# Shaping a minibinder against an ATP-grasp domain-containing protein

Our starting design is a helical minibinder of 64 residues that lays its second and third helices against an ATP-grasp domain-containing protein. All structures and outcomes here are computed predictions, not measurements.

Target sequence: MNTLLFVTDLYYEAKGRTYYAEDLFLTSRLRESFALTICHPKDIQAFEKKYDLIVLRNAGPVANFKDEYWSFRQRAAKNGYRTYNSFNGKADMNGKEYLLELTKAGYPVIPTVDHMERIDALPKVPSYMCKPKDGADSIGLERVSSNDLPSRLNVWEERSMLVQPFIDFEYEVSFYFIDHEFQYALYAPDKTKRWILSEYVPNLEDLQFANRFIEWNRLDFGIQRVDACRTKQGELLLVELEDLNPYLSLLELTPDIRERFVERLKHSLQKTIQA

Starting binder: MKEYIKFLKEIKDYPFLIIGVQKMVEEIIKEGEKNGLSDEEIEEKILERLEFYKKFFKELKKLE

The binder's second helix runs along the target's strand from Leu36 to Cys39 and reaches target Ala46 and Phe47. Its third helix covers target Leu10, Tyr20, Leu24 and Ile38, and forms a salt bridge with target Asp43. Each round modifies the best design so far, the incumbent, and is compared with it.

## Round 1

Q: Binder Leu60 grazes target Leu24. If the binder carried Leu60Asn, would its binding get stronger?

A: No, it is predicted to weaken, and no reliable pose emerges. A polar amide is probably a poor neighbour for the target's leucine.

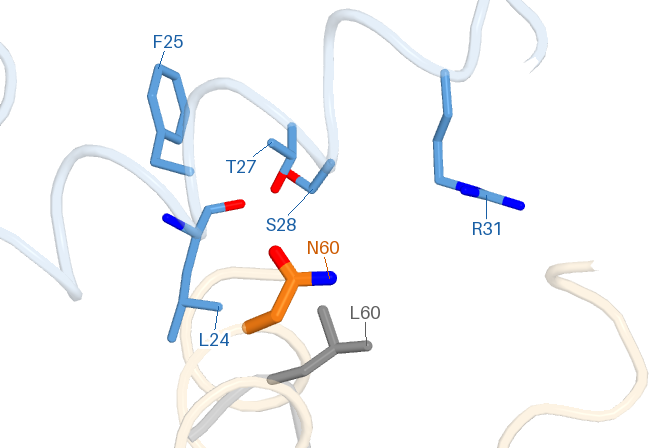
Leu60Asn near target Leu24, Thr27 and Arg31, with the old side chain gray, the new one orange and target residues blue. Dashes in these pictures mark polar contacts in a single prediction; a bond that most other predictions lack is treated as absent in the text.

## Round 2

Q: Binder Gly20, in the second helix, lightly touches target Thr37, Ile38 and Phe47. What does Gly20Val do to affinity?

A: It lowers predicted affinity, leaving the binder's placement uncertain. The helix may lie too close to the target's strand to admit a branched side chain.

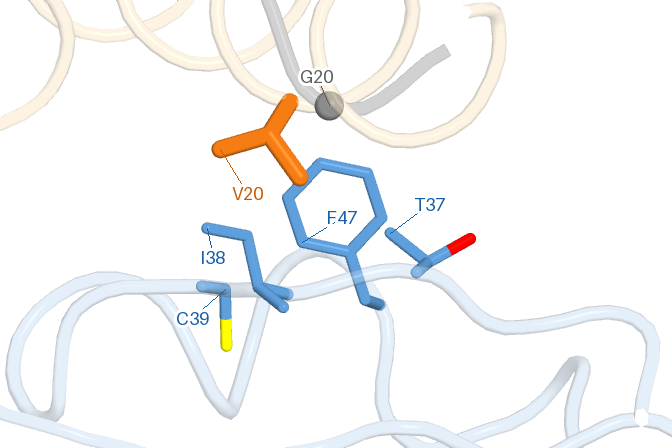
Gly20Val beside target Thr37, Ile38 and Phe47.

## Round 3

Q: Binder Leu17 and Tyr53 both rest on target Ile38, and Tyr53 hydrogen-bonds to its backbone. How does Leu17Phe + Tyr53Phe affect the thermodynamic favourability of binding?

A: Computed favourability goes down, with no dependable pose. Either added bulk at 17 or the missing hydroxyl at 53 could be responsible.

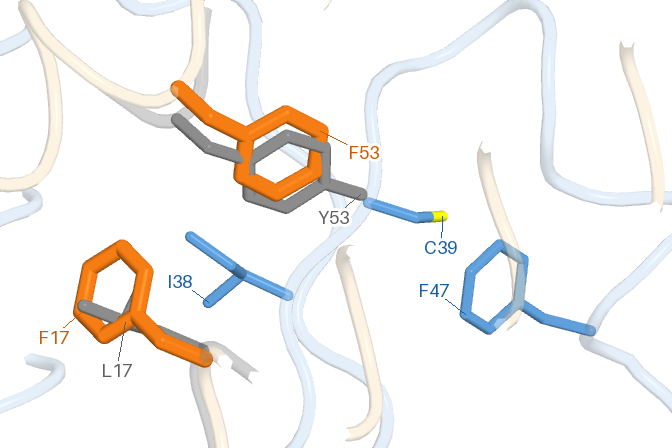
Leu17Phe + Tyr53Phe laid onto the earlier pose, near target Ile38, Cys39 and Phe47.

## Round 4

Q: Binder Phe56 sits among target Leu10, Leu24, Thr27 and Ile38, while the binder's terminal Glu64 has no lasting contact. Would Phe56Gln + Glu64Gln count as affinity-maturing?

A: No, predicted affinity erodes and the complex becomes uncertain. Removing a ring from this hydrophobic patch is the likelier cause, though neither change is tested alone.

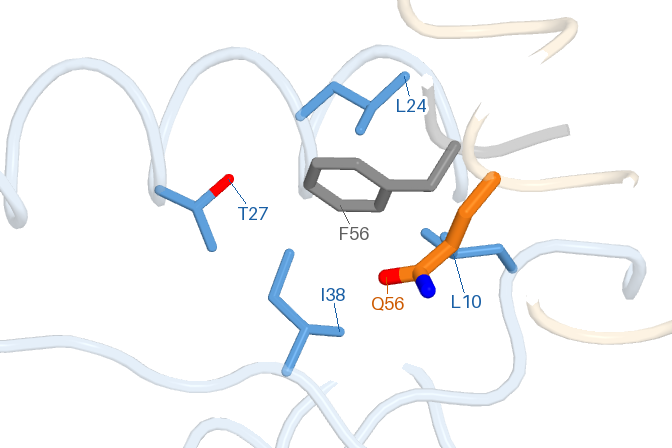
Phe56Gln among target Leu10, Leu24, Thr27 and Ile38.

## Round 5

Q: Binder Phe16 lies against target Arg31 and Leu36. Is there any binding benefit from Phe16Asp?

A: None; it is a predicted liability, with no convincing pose. Aspartate could pair with arginine, but presumably cannot replace the ring's broad nonpolar surface.

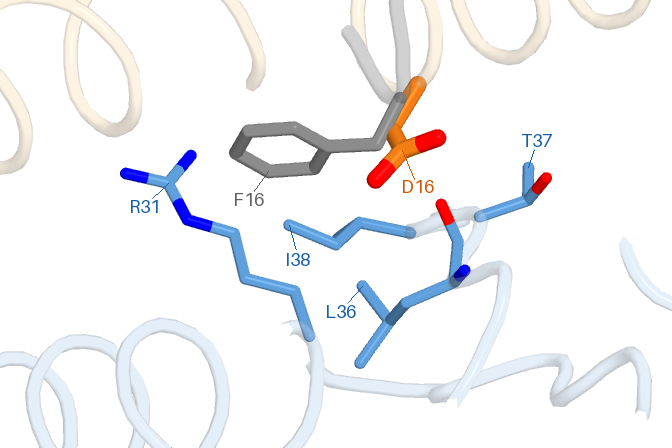
Phe16Asp beside target Arg31 and Leu36.

## Round 6

Q: Binder Gly20 skims target Thr37, Ile38 and Phe47, and binder Leu60 skims target Leu24. Will Gly20Ala + Leu60Tyr let the binder engage more strongly?

A: No, less strongly in the model, which settles on no clear pose. Both changes add volume, so crowding at either site is plausible.

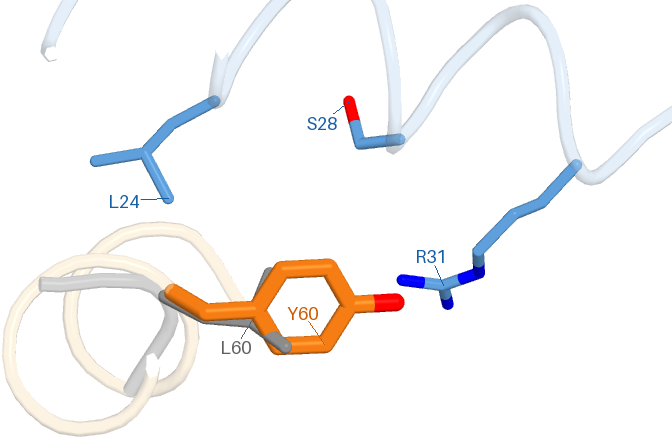
Leu60Tyr laid onto the earlier pose, near target Leu24, Ser28 and Arg31.

## Round 7

Q: Binder Lys23 leans on target Phe47, close to the like charge of target Lys50. With Lys23Leu, would binding get stronger?

A: No, predicted binding stays about the same. Leucine contacts both target residues, so removing the repulsion apparently is not enough. The starting design remains the incumbent.

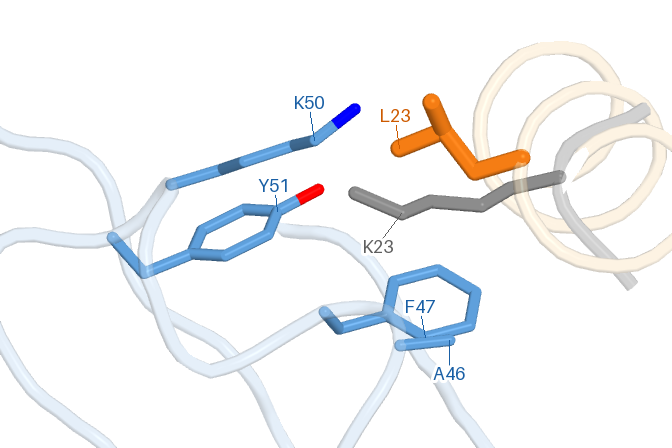
Lys23Leu next to target Phe47 and Lys50.

## Round 8

Q: Binder Glu51 has no stable target contact, while binder Tyr53 touches target Ile38 and bonds to its backbone. What does Glu51Val + Tyr53His do to affinity?

A: Predicted affinity falls, and no trustworthy pose appears. Histidine may lack tyrosine's reach, or valine, which is less suited to helices, may unsettle the third helix.

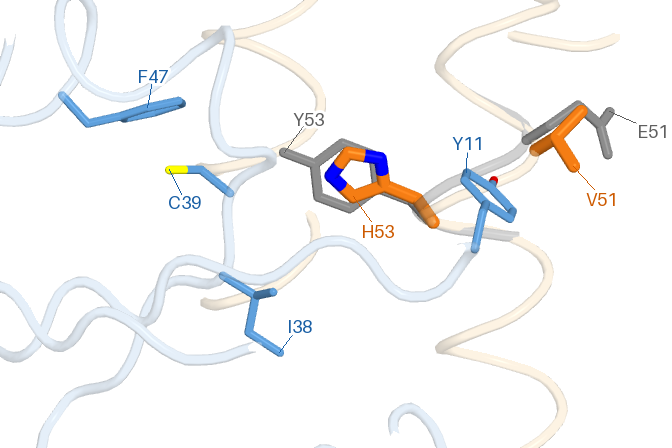
Glu51Val + Tyr53His with target Tyr11, Ile38, Cys39 and Phe47.

## Round 9

Q: Binder Lys23 still lies by target Phe47 and Lys50, and binder Val25 makes no steady contact. How does Lys23Gly + Val25Ala affect the favourability of binding?

A: It goes up greatly in the prediction, making this the new incumbent. Gly23 just brushes target Ala46 and Phe47, and Ala25 stays off the interface. Binder Ile19 now meets target Thr37 and binder Met24 meets target Asp43, while binder Tyr53 loses its bond to the Ile38 backbone. Since leucine at 23 made little difference, smaller side chains may be letting the helix settle closer, though the two changes share the credit.

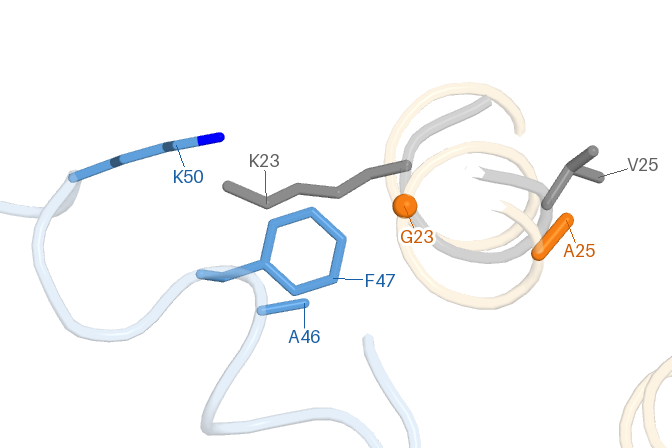
Lys23Gly + Val25Ala near target Ala46, Phe47 and Lys50.

## Round 10

Q: Binder Arg49 touches target His40 and Lys42 and forms the salt bridge with Asp43; binder Lys55 rests on target Tyr11. Would Arg49Lys + Lys55Glu mature affinity?

A: No, predicted affinity erodes sharply, and the pose becomes unreliable. Lysine keeps the charge at 49 but lacks arginine's flat group of hydrogen-bond donors. The charge reversal at 55 may also matter.

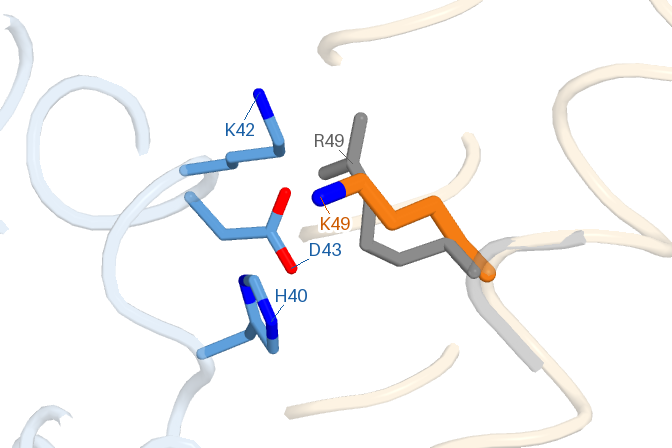
Arg49Lys laid onto the earlier pose, by target His40, Lys42 and Asp43.

## Round 11

Q: Binder Gly20 still makes only faint contact with target Thr37, Ile38 and Phe47. Any binding benefit from Gly20Ser?

A: None; the model finds it a liability. Serine touches target Ile38 and hydrogen-bonds to its backbone, but binder Phe16 loses target Leu36 and binder Ile19 loses target Thr37. As with the valine and alanine variants, a side chain here may push the helix off the strand.

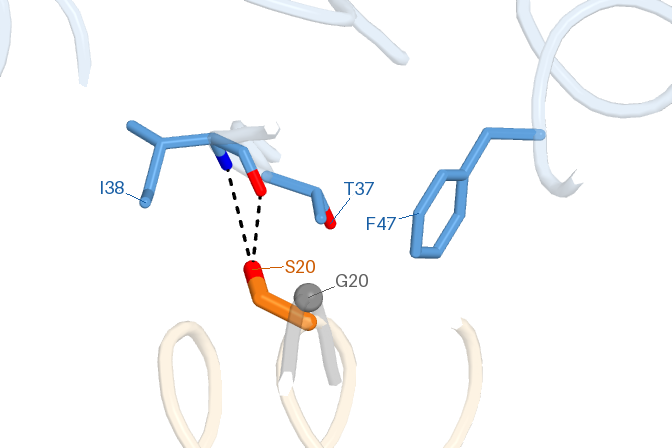
Gly20Ser beside target Thr37, Ile38 and Phe47.

## Round 12

Q: Binder Phe16 contacts target Arg31, Leu36 and Ile38, with a backbone-to-backbone hydrogen bond to the last. Binder Phe56 contacts target Leu10, Leu24 and Ile38. Will Phe16Val + Phe56Tyr strengthen engagement?

A: No, weaker engagement is predicted. Val16 keeps the backbone bond but no longer packs against Ile38, while Tyr56 keeps its neighbours and adds a hydrogen bond to target Thr27. That bond may not repay the lost packing, or the cost of burying a hydroxyl.

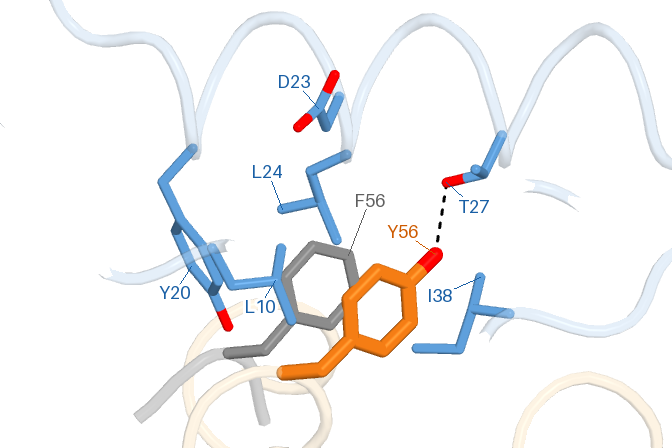
Phe56Tyr among target Leu10, Leu24, Thr27 and Ile38.

## Round 13

Q: Binder Glu59 lies against target Tyr11 and Tyr20, and binder Leu63 against target Leu24. If the binder carried Glu59Asp + Leu63Asn, would binding get stronger?

A: No, it is predicted to weaken greatly. The shorter Asp59 keeps only Tyr20, and Asn63 scarcely reaches Leu24. This end of the helix seems to need length and nonpolar surface.

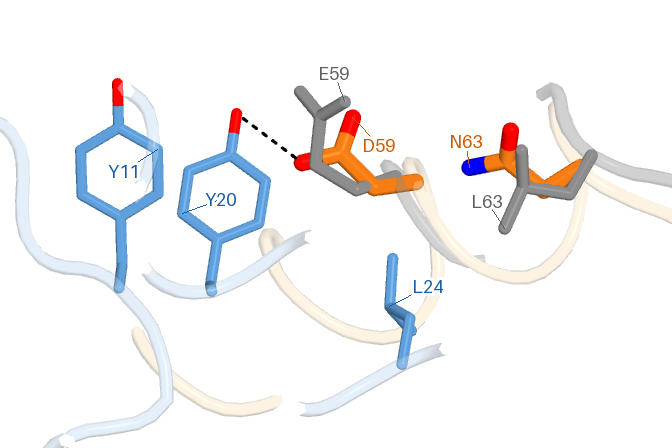
Glu59Asp + Leu63Asn facing target Tyr11, Tyr20 and Leu24.

## Round 14

Q: Binder Phe52 touches target Leu10 and His40. Binder Tyr53 now touches Leu10 too, and hydrogen-bonds to target Asp43 and the His40 backbone. What does Phe52Leu + Tyr53Glu do to affinity?

A: It lowers predicted affinity steeply, leaving no credible pose. One plausible cause is that glutamate replaces a ring with a negative charge near target Asp43, though this pair cannot isolate it.

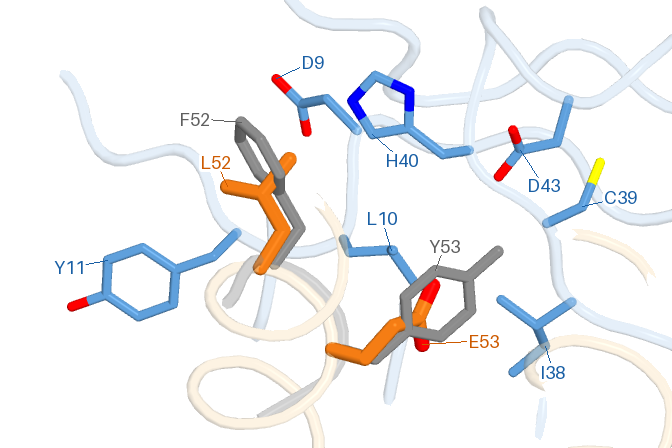
Phe52Leu + Tyr53Glu laid onto the earlier pose, near target Leu10, His40 and Asp43.

## Round 15

Q: Binder Glu27, in the second helix, touches target Ala46. How is the favourability of binding affected by Glu27Tyr?

A: Computed favourability rises greatly, and this becomes the incumbent. Tyr27 lies on target Gln45 and Ala46 and hydrogen-bonds to Gln45, while binder Phe56 picks up target Asp23. Tyrosine probably suits this partly polar surface because it offers both a broad ring and a hydroxyl.

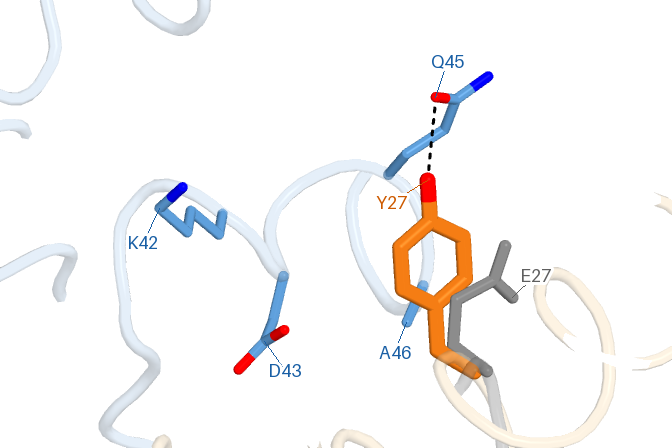
Glu27Tyr beside target Asp43, Gln45 and Ala46.

## Round 16

Q: Binder Leu60 and Leu63 both pack against target Leu24. Would Leu60Ala + Leu63Ala be considered affinity-maturing?

A: No, modelled affinity erodes heavily. Ala60 still touches Leu24, but Ala63 loses contact. Binder Tyr53 regains hydrogen bonds to target Asp43 and the His40 backbone, which apparently cannot offset the thinner hydrophobic cover.

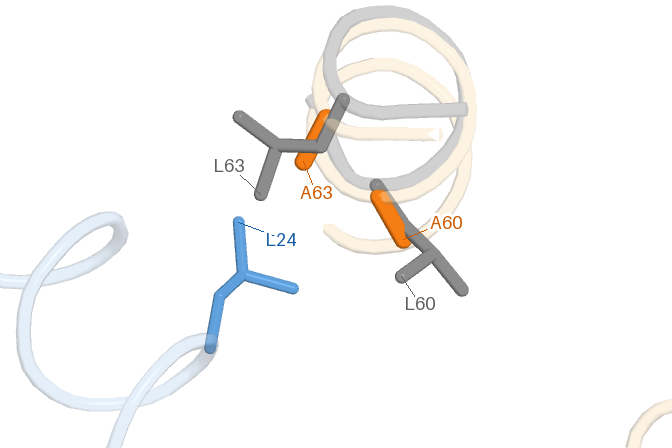
Leu60Ala + Leu63Ala facing target Leu24.

## Round 17

Q: Binder Ile18 has no persistent target contact, and binder Phe52 rests on target Leu10. Is there any binding benefit from Ile18Leu + Phe52Leu?

A: Yes, a predicted benefit, and we have a new incumbent. Leu18 stays off the interface, Leu52 keeps Leu10, and binder Leu17 and Tyr53 both gain contact with target Ile38. The helices may be seating better, through either change. Leucine is evidently acceptable at 52 here, which casts more suspicion on Tyr53Glu in round 14.

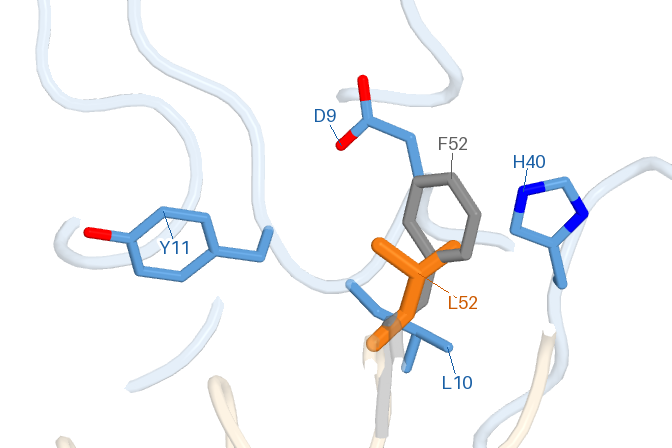
Phe52Leu near target Leu10, Tyr11 and His40.

## Round 18

Q: Binder Phe16 covers target Arg31, Leu36 and Ile38. Binder Tyr27 covers target Asp43, Gln45 and Ala46, hydrogen-bonding to Gln45. Will Phe16Asp + Tyr27Asp let the binder engage more strongly?

A: No, the model has it engaging less strongly. Asp16 forms a salt bridge with Arg31 and keeps Leu36 and Ile38, but Asp27 retains only Ala46. Binder Tyr53 trades target Ile38 for contact with Cys39 and hydrogen bonds to Asp43 and the His40 backbone. The new polar contacts seem not to compensate for the lost rings.

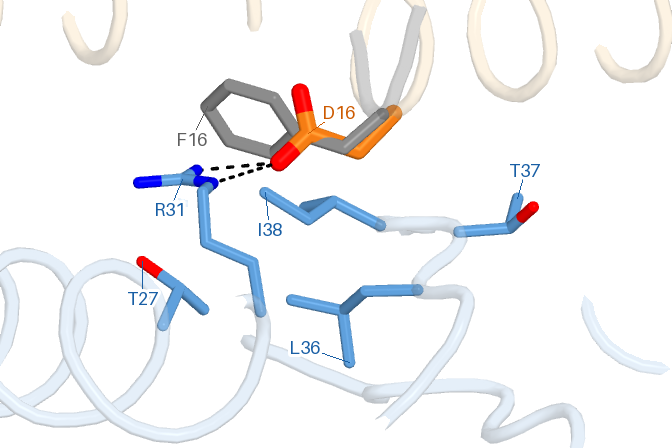
Phe16Asp beside target Arg31, Leu36 and Ile38.

## What this target wants

The best design comes from round 17 and carries Ile18Leu + Lys23Gly + Val25Ala + Glu27Tyr + Phe52Leu. Its interface is modelled confidently, and its predicted binding is far better than the starting design's.

Final binder: MKEYIKFLKEIKDYPFLLIGVQGMAEYIIKEGEKNGLSDEEIEEKILERLELYKKFFKELKKLE

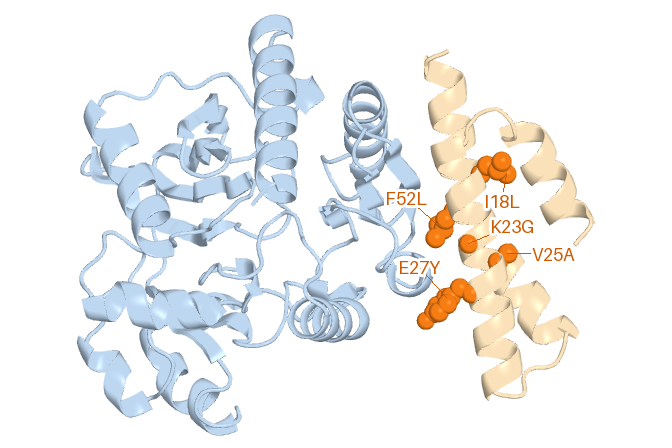
The final complex, with the target pale blue, the binder pale orange and side chains that differ from the start as orange spheres.

On the binder's second helix, the predictions favor large side chains flanking a low middle. Phe16 covers target Arg31, Leu36 and Ile38, with Leu17 and Ile19 also lying along the strand. Tyr27 supplies a ring and a hydrogen bond at target Gln45. Between them, glycine is preferred at 20, and glycine at 23 does well together with Ala25.

On the third helix, they favor hydrophobic cover for target Leu10, Leu24 and Ile38, supplied by binder Leu52, Tyr53, Phe56, Leu60 and Leu63. Binder Arg49 pairs with target Asp43, and the long side chains of binder Lys55 and Glu59 rest on target Tyr11. Most of this evidence comes from paired changes, so individual contributions are less certain.

The predictions argue against adding a side chain at binder position 20, shrinking the leucines over target Leu24 or making them polar, and replacing the rings at 16, 27, 53 or 56 with smaller polar groups. A new hydrogen bond or salt bridge is not enough when packing is given up to make it.